Side-chain changes in a minibinder against a transposase family protein

The target was a transposase family protein from Oscillatoriales.

Target sequence: MDFHLDSLLNLPNVTVFTHRQKSDHIILQLELLNDGIFCPYCQTYSDGVNQIRPILVRDLSISGQSIYLQVPRRQFYCKTCRRYSTESLVWMDMKRNYTLRYEEYIYEQVQELTIEKVSFKESLSIAAIEIILRRVRQRKAKLGKATKLKSYIQTVVSI

Starting binder: DDEEVRRLRREARRLKKRLYRLFAKNGLDDNDEQIMRFAVRAIKVLETPEDFRELIAILREILKEFEEGGRPSDEFFREMIDAIARLLQ

In silico complex, binder last:
Amino acid sequence: MDFHLDSLLNLPNVTVFTHRQKSDHIILQLELLNDGIFCPYCQTYSDGVNQIRPILVRDLSISGQSIYLQVPRRQFYCKTCRRYSTESLVWMDMKRNYTLRYEEYIYEQVQELTIEKVSFKESLSIAAIEIILRRVRQRKAKLGKATKLKSYIQTVVSI
Amino acid sequence: DDEEVRRLRREARRLKKRLYRLFAKNGLDDNDEQIMRFAVRAIKVLETPEDFRELIAILREILKEFEEGGRPSDEFFREMIDAIARLLQ
Repeated sequence: MDFHLDSLLNLPNVTVFTHRQKSDHIILQLELLNDGIFCPYCQTYSDGVNQIRPILVRDLSISGQSIYLQVPRRQFYCKTCRRYSTESLVWMDMKRNYTLRYEEYIYEQVQELTIEKVSFKESLSIAAIEIILRRVRQRKAKLGKATKLKSYIQTVVSI
Repeated sequence: DDEEVRRLRREARRLKKRLYRLFAKNGLDDNDEQIMRFAVRAIKVLETPEDFRELIAILREILKEFEEGGRPSDEFFREMIDAIARLLQ
């Protein structure tokens, strides 16, 4: 059964409906478990799907094969706000074609290998890798700033 | 026949929507996600009215349990997951 792949994929709120084997990679066709979203503007539940466009998203390799996720990119209409919004997922940015964990993996690879070697190994342009590195550094910087602020406030209060 | 399957698929989808919203009120746990994973697949792949009627009965039983007593036991979830899984075999 293809949902055994759900455990291997280990992403929340999705199931692997089917897969397609290509010569040097696998495409996992995903379904999202939710039928609607909470509107990002007013928090009202909306299940009015306006548009669905499948996108291909690169994820971590499994058993030495490159993995691409076919993800339904859904746009919802909120009747309360009369606005459209693209669904957000916690494991990827819908404006990018990589999972967050794949971006972290690339970041780790360039700590050990040259950017040129990572570019060849992963079949990514140097420009794409540089964008990924910037995105990962920005996420790490935001987390670090929040942690330092909390620690500073706690230290000042305790005095 | 084909129209009956389409009608039953629509009803199963409606029940699945209601169930997901109940699960999502406090966030889906592993049992909730497993029920949804099996239900999403079953709705897409089942082909006979008999199988859809059984799926609908299972989804209604889960909904009834939530409506009458709040969150069901882990044993109840396991039984429902197994019932949907048998339909997919």

All structures and binding effects described here were predicted by computer, not measured.

The first variant was Tyr20Phe + Leu28Phe. Binder Tyr20 hydrogen-bonded to target Asn13 and lay against Leu33 and Asn34, while binder Leu28 grazed Asn13. The pair was a predicted loss for binding, so the starting design remained the running best. Phe20 kept only Asn34, and Phe28 made no lasting contact. Losing the hydroxyl may have mattered.

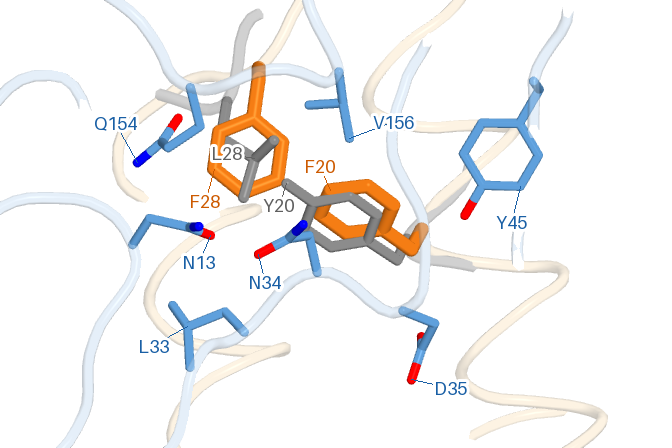
Tyr20Phe + Leu28Phe, with old side chains gray, new ones orange, and target residues including Asn13, Leu33 and Asn34 blue. Dashes in these pictures mark polar contacts in a single prediction; the text goes by what most predictions agree on, which may be fewer bonds.

Lys16Ala + Glu33Thr + Arg37Phe + Phe38Ala replaced residues that engaged target Asp35, Asn13, Asp6 and Phe3, respectively. In predicted binding, the advantage went heavily to the running best. The variant could not be placed reliably, perhaps because the salt bridges to both aspartates were no longer possible.

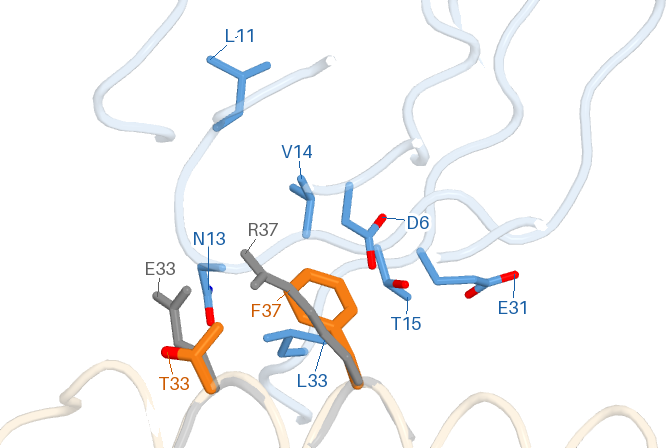
Arg37Phe + Glu33Thr, overlaid on the earlier pose, near target Asp6, Asn13 and Leu33.

Next came Lys16Tyr + Tyr20Asn + Arg41Lys + Leu88Arg. Binder Lys16 and Tyr20 held the target loop around Asn34, Arg41 hydrogen-bonded to the target backbone at Val16 and Phe17, and Leu88 touched target Phe3. Computed affinity was far lower than for the running best. Lys41 reached target Asp6 and Thr15 but lost the Phe17 bond, and Tyr16 lacked the Asp35 salt bridge. New backbone bonds from Asn20 apparently could not compensate.

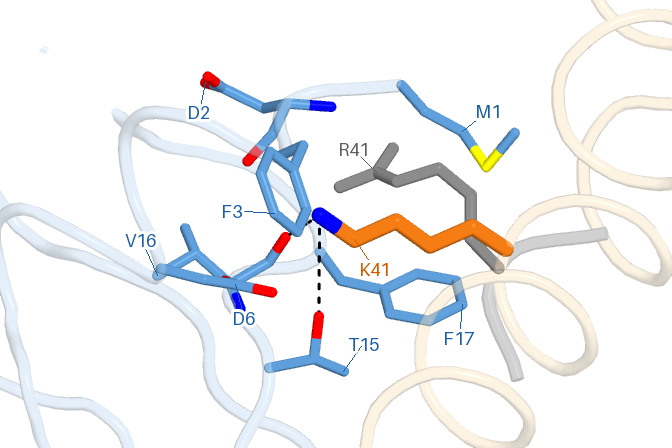
Arg41Lys beside target Asp6, Thr15, Val16 and Phe17.

Glu33Phe + Arg37Ser + Lys44Ala + Val45His ran along the binder's second helix, where the old residues met target Asn13, Asp6, Glu31 and Phe17, respectively. The changes were predicted to compromise affinity severely. Ser37 hydrogen-bonded to target Asp6 and Thr15, and the other new residues also made contact, but the salt bridges to Asp6 and Glu31 were gone, a plausible cause.

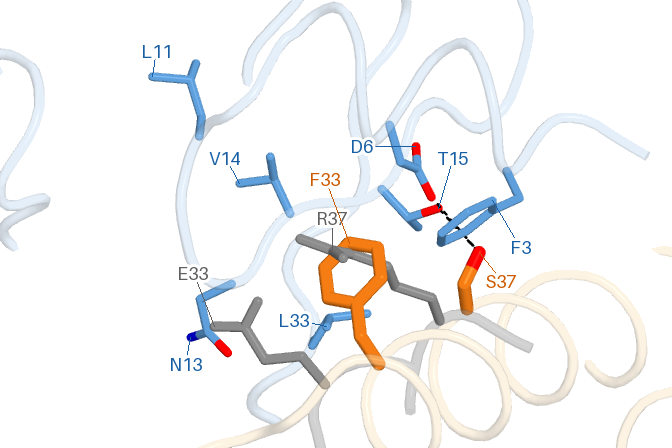
Arg37Ser + Glu33Phe near target Asp6, Val14, Thr15 and Leu33.

Lys17Gln + Arg37Pro + Arg41Asn + Lys44Gly removed basic side chains that met target Asp47, Asp6, the Val16–Phe17 backbone and Glu31, in that order. When this was modeled, the complex was greatly destabilized. No dependable arrangement emerged. Besides removing charge, proline and glycine may have weakened the second helix.

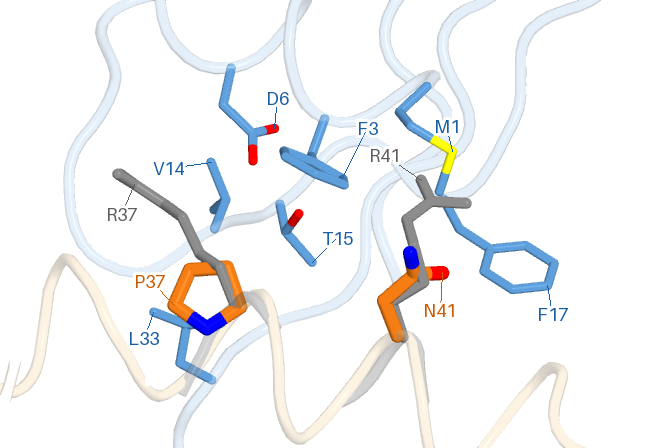
Arg37Pro + Arg41Asn, overlaid on the earlier pose, near target Asp6, Thr15 and Phe17.

Lys16Glu + Arg41Lys altered the partners of target Asp35 and the Val16–Phe17 backbone. This binder was expected to grip far more loosely than the running best. Its placement was uncertain, but a glutamate facing Asp35 would probably be repelled.

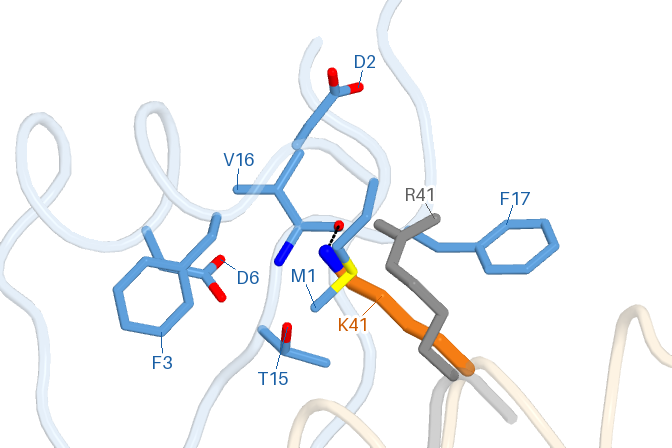
Arg41Lys with target Phe3, Asp6, Val16 and Phe17.

Lys17Pro + Tyr20Phe changed first-helix residues that formed a salt bridge with target Asp47 and a hydrogen bond with target Asn13. It was a large predicted loss for binding. There was no trustworthy complex to inspect, though proline could have distorted the helix as well as removing the charge.

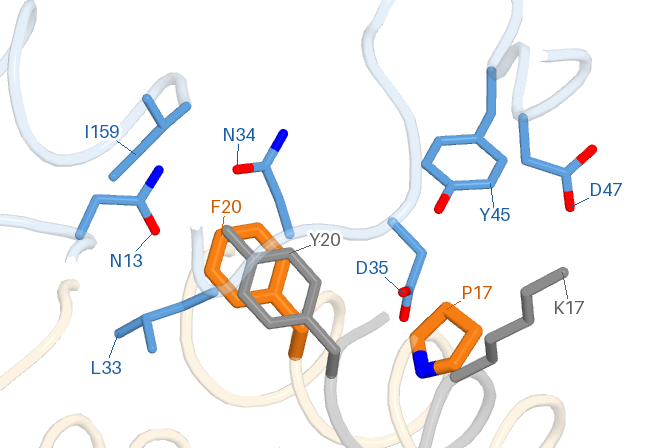
Lys17Pro + Tyr20Phe near target Asn13, Asp35 and Asp47.

In Asp30Pro + Phe38Tyr + Lys44Arg + Lys64Arg, only Phe38 and Lys44 had been in steady contact, the former with target Phe3 and the latter with Phe17 and Glu31. The prediction strongly favored the running best. Tyr38 added a hydrogen bond to the target's Met1 backbone and Arg44 kept lysine's partners, but binder Glu33 and Met36 lost target Leu33. Pro30 might have shifted the start of the second helix.

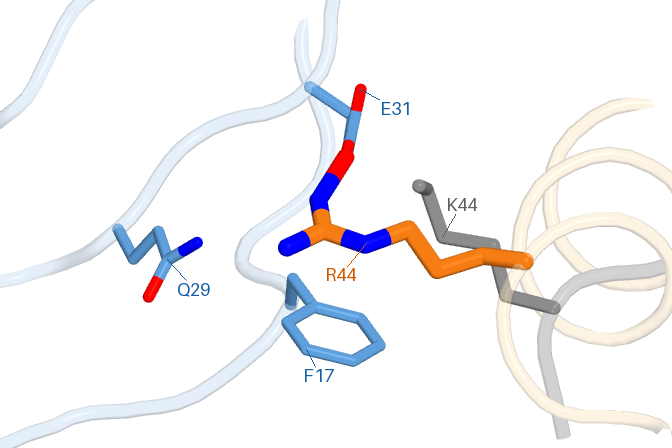
Lys44Arg beside target Phe17, Gln29 and Glu31.

Lys25Arg + Phe38Tyr combined the same change opposite target Phe3 with one at a first-helix lysine that had no steady partner. Predicted affinity was higher, and this became the running best. Tyr38 again touched target Met1 and Phe3 and bonded to the Met1 backbone, while Arg25 stayed free. Binder Tyr20 traded its Asn13 bond for contact with target Asp35 and Tyr45. Adding a hydroxyl while keeping the ring plausibly helped, although neither change was tested alone.

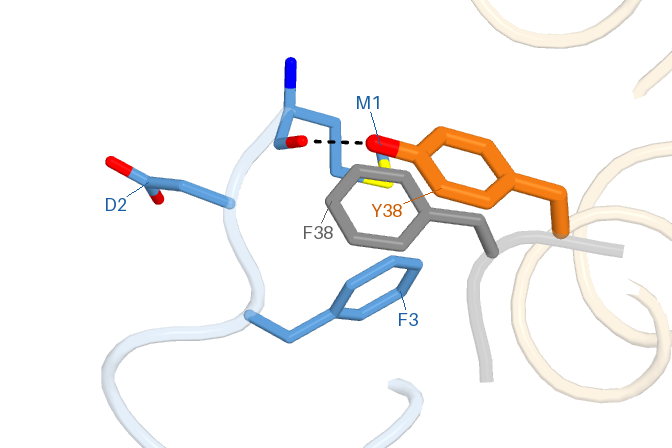
Phe38Tyr beside target Met1, Asp2 and Phe3.

Arg13Lys + Pro49Ala involved binder residues in the first and third helices, neither in lasting contact with the target. The pair was computed to compromise affinity badly and was dropped. No reliable docking remained, and the contacts did not explain why.

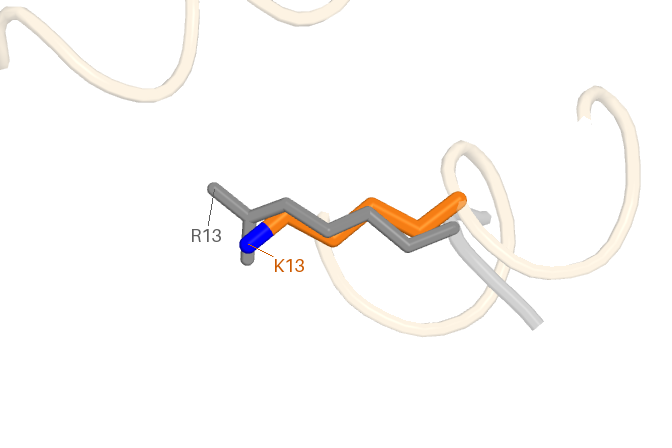
Arg13Lys, with no target residue near enough to draw.

Val40Leu + Arg41Lys changed neighbors that touched target Glu31 and the Val16–Phe17 backbone, respectively. The modeled complex was strongly destabilized. Leu40 only skimmed the surface, and Lys41 again paired with target Asp6 while losing the Phe17 bond. Leucine may have fitted poorly, and lysine's amine probably could not span the backbone as arginine's broad guanidinium did.

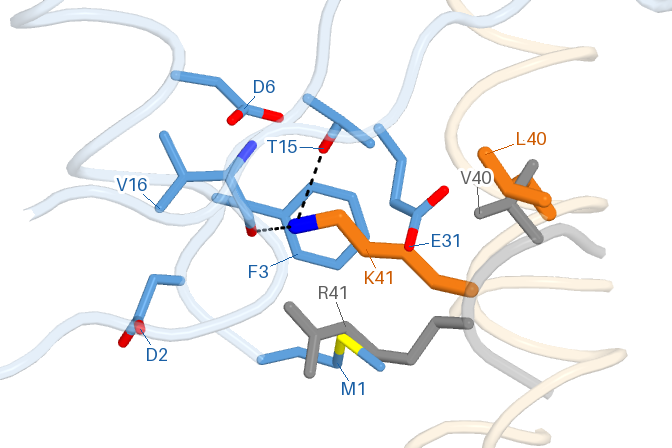
Val40Leu + Arg41Lys near target Asp6, Thr15, Val16 and Glu31.

Lys16Arg + Tyr20His + Glu33Asp + Leu88Ser followed. Lys16 paired with target Asp35, Tyr20 covered target Asn34, Asp35 and Tyr45, Glu33 brushed target Leu33, and Leu88 touched target Met1. The expected grip was much looser than that of the running best. Arg16 kept the salt bridge and His20 bonded to Asp35, but the packing from positions 20 and 88 vanished, suggesting that polar contacts could not replace it.

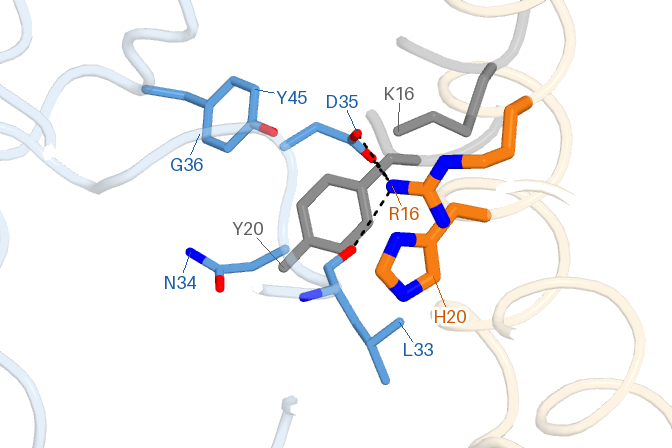
Lys16Arg + Tyr20His near target Leu33, Asn34, Asp35 and Tyr45.

Lys16Val + Tyr20Trp + Ala24Leu + Tyr38Phe changed the same partners of target Asp35, enlarged an alanine near target Phe38 and Tyr45, and removed the hydroxyl facing target Met1. This was a major predicted loss for binding. No convincing complex formed, possibly through lost charge pairing and crowding by the larger side chains.

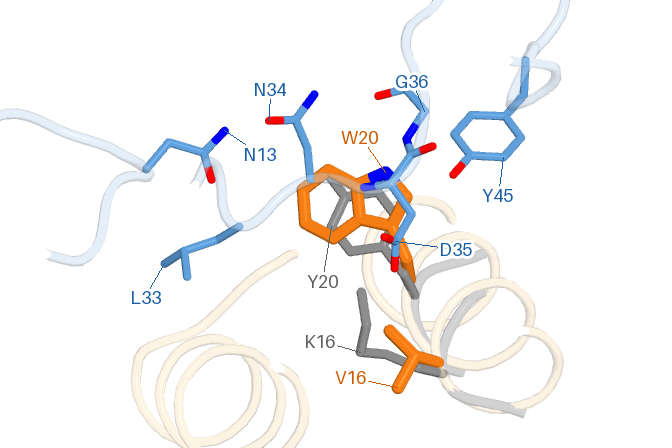
Lys16Val + Tyr20Trp, overlaid on the earlier pose, near target Asn34, Asp35 and Tyr45.

Lys16Tyr + Val40Asn replaced the lysine paired with target Asp35 and the valine resting against target Glu31. The running best had a wide advantage in computed binding. The variant found no well-defined position. Tyrosine could not supply the charge, and a polar amide may have been costly to bury.

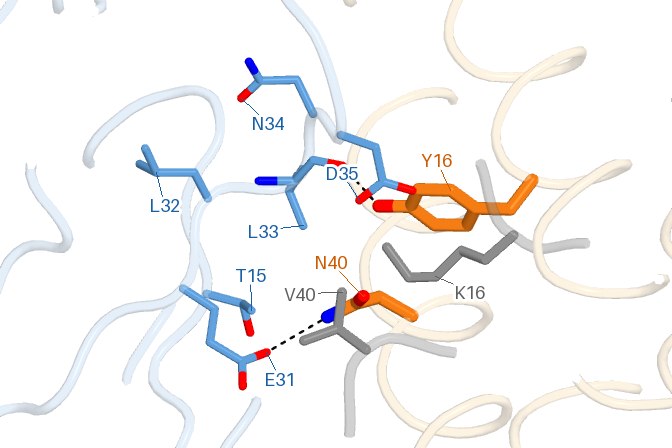
Lys16Tyr + Val40Asn near target Glu31, Leu33 and Asp35.

In Arg21Ile + Leu28Met + Glu33Ala + Gly69Arg, the old Arg21 lay against target Tyr45 and paired with Asp47, Glu33 grazed target Leu33, and the others had no steady contact. Predicted affinity was higher, and all four changes passed into the running best. Ile21 kept the Tyr45 contact, while binder Lys17 took over the Asp47 salt bridge and also reached Tyr45. Ala33 still only grazed Leu33, and Met28 and Arg69 stayed unengaged. A hydrophobic side chain may have suited the Tyr45 ring, but its share could not be separated.

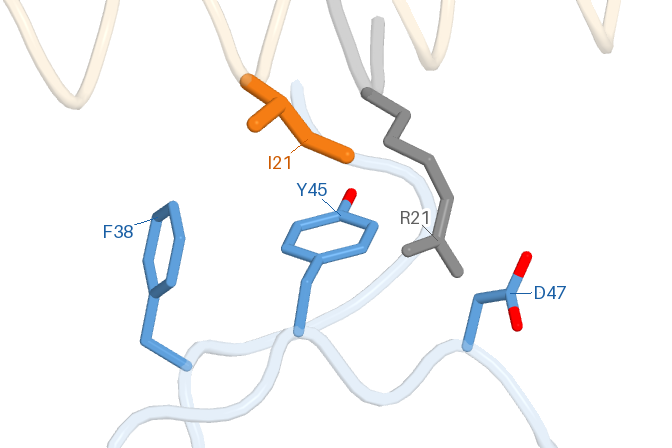
Arg21Ile beside target Phe38, Tyr45 and Asp47.

Asp32Glu + Lys44Arg lengthened an aspartate with no steady partner and the lysine that met target Phe17 and Glu31. The pair was predicted to compromise affinity and was not kept. Arg44 preserved those contacts and Glu32 gained none, leaving no evident reason for the decline.

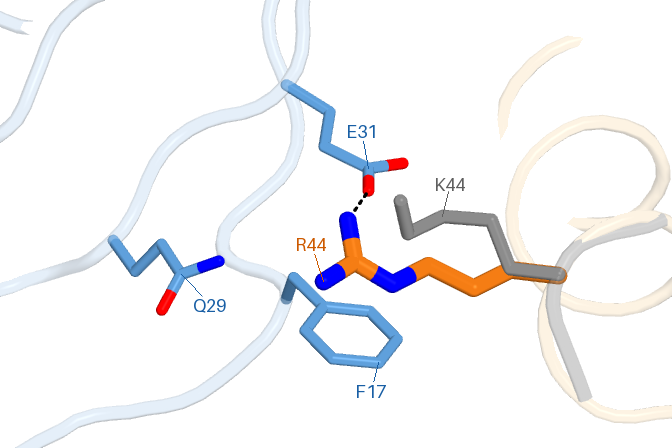
Lys44Arg with target Phe17, Gln29 and Glu31.

Ala33Glu + Arg41Phe restored glutamate near target Leu33 and replaced the arginine bonded to the target's Val16–Phe17 backbone. When modeled, the complex was destabilized. Glu33 touched Leu33, and Phe41 nestled among target Met1, Phe3, Thr15 and Phe17, but that packing probably did not repay the lost hydrogen bonds.

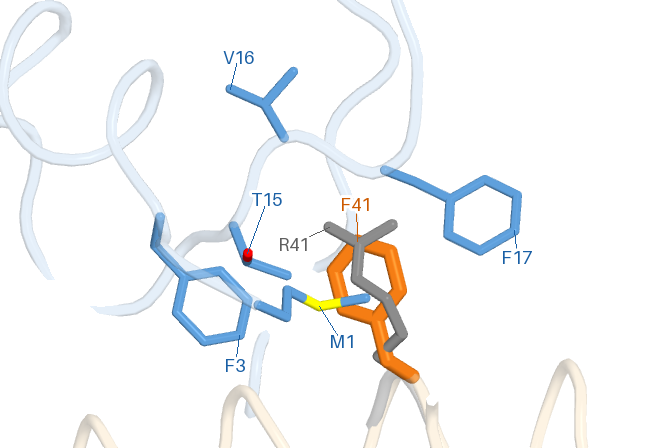
Arg41Phe among target Met1, Phe3, Thr15, Val16 and Phe17.

Lys16Ser + Ile21Ala + Ala24Tyr + Tyr38Ile changed residues touching target Asp35, Tyr45, Phe38 and Phe3, respectively. The binder was expected to hold far more loosely than the running best. Tyr24 and Ile38 kept their partners, but Ser16 and Ala21 lost steady contact, and binder Tyr20 left target Tyr45. The shorter side chains likely weakened the first helix's hold.

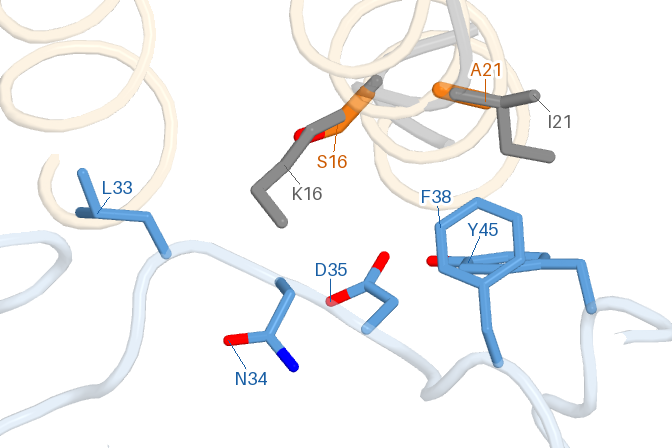
Lys16Ser + Ile21Ala near target Leu33, Asp35, Phe38 and Tyr45.

The best design overall carried Arg21Ile + Lys25Arg + Leu28Met + Glu33Ala + Phe38Tyr + Gly69Arg. It was predicted to bind far better than the start, with a confidently modeled interface.

Final binder: DDEEVRRLRREARRLKKRLYILFARNGMDDNDAQIMRYAVRAIKVLETPEDFRELIAILREILKEFEERGRPSDEFFREMIDAIARLLQ

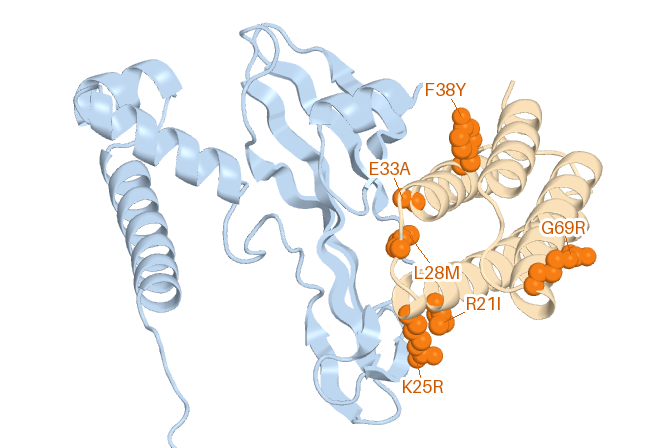
The whole final complex, with the target pale blue, the binder pale orange, and side chains that differ from the start as orange spheres.

For this target, the predictions favored two helices combining basic side chains with close packing. On the first, binder Lys16 and Lys17 paired with target Asp35 and Asp47. Aromatic Tyr20 covered target Leu33, Asn34 and Tyr45, hydrophobic Ile21 shared Tyr45, and Ala24 and Arg25 met target Phe38. On the second, binder Arg37 and Lys44 paired with target Asp6 and Glu31, and Arg41 bonded to the target backbone at Val16 and Phe17. Binder Tyr38 set a ring against target Phe3, while nonpolar Met36, Val40 and Val45 covered target Leu33 and Phe17.

The predictions disfavored variants that removed these salt bridges, put proline in either helix, or replaced Tyr20, Val40 or Arg41. Even those that exchanged lysine and arginine at binder positions 16, 41 or 44 fared worse. Because every variant carried several changes, these preferences remained inferences from combinations.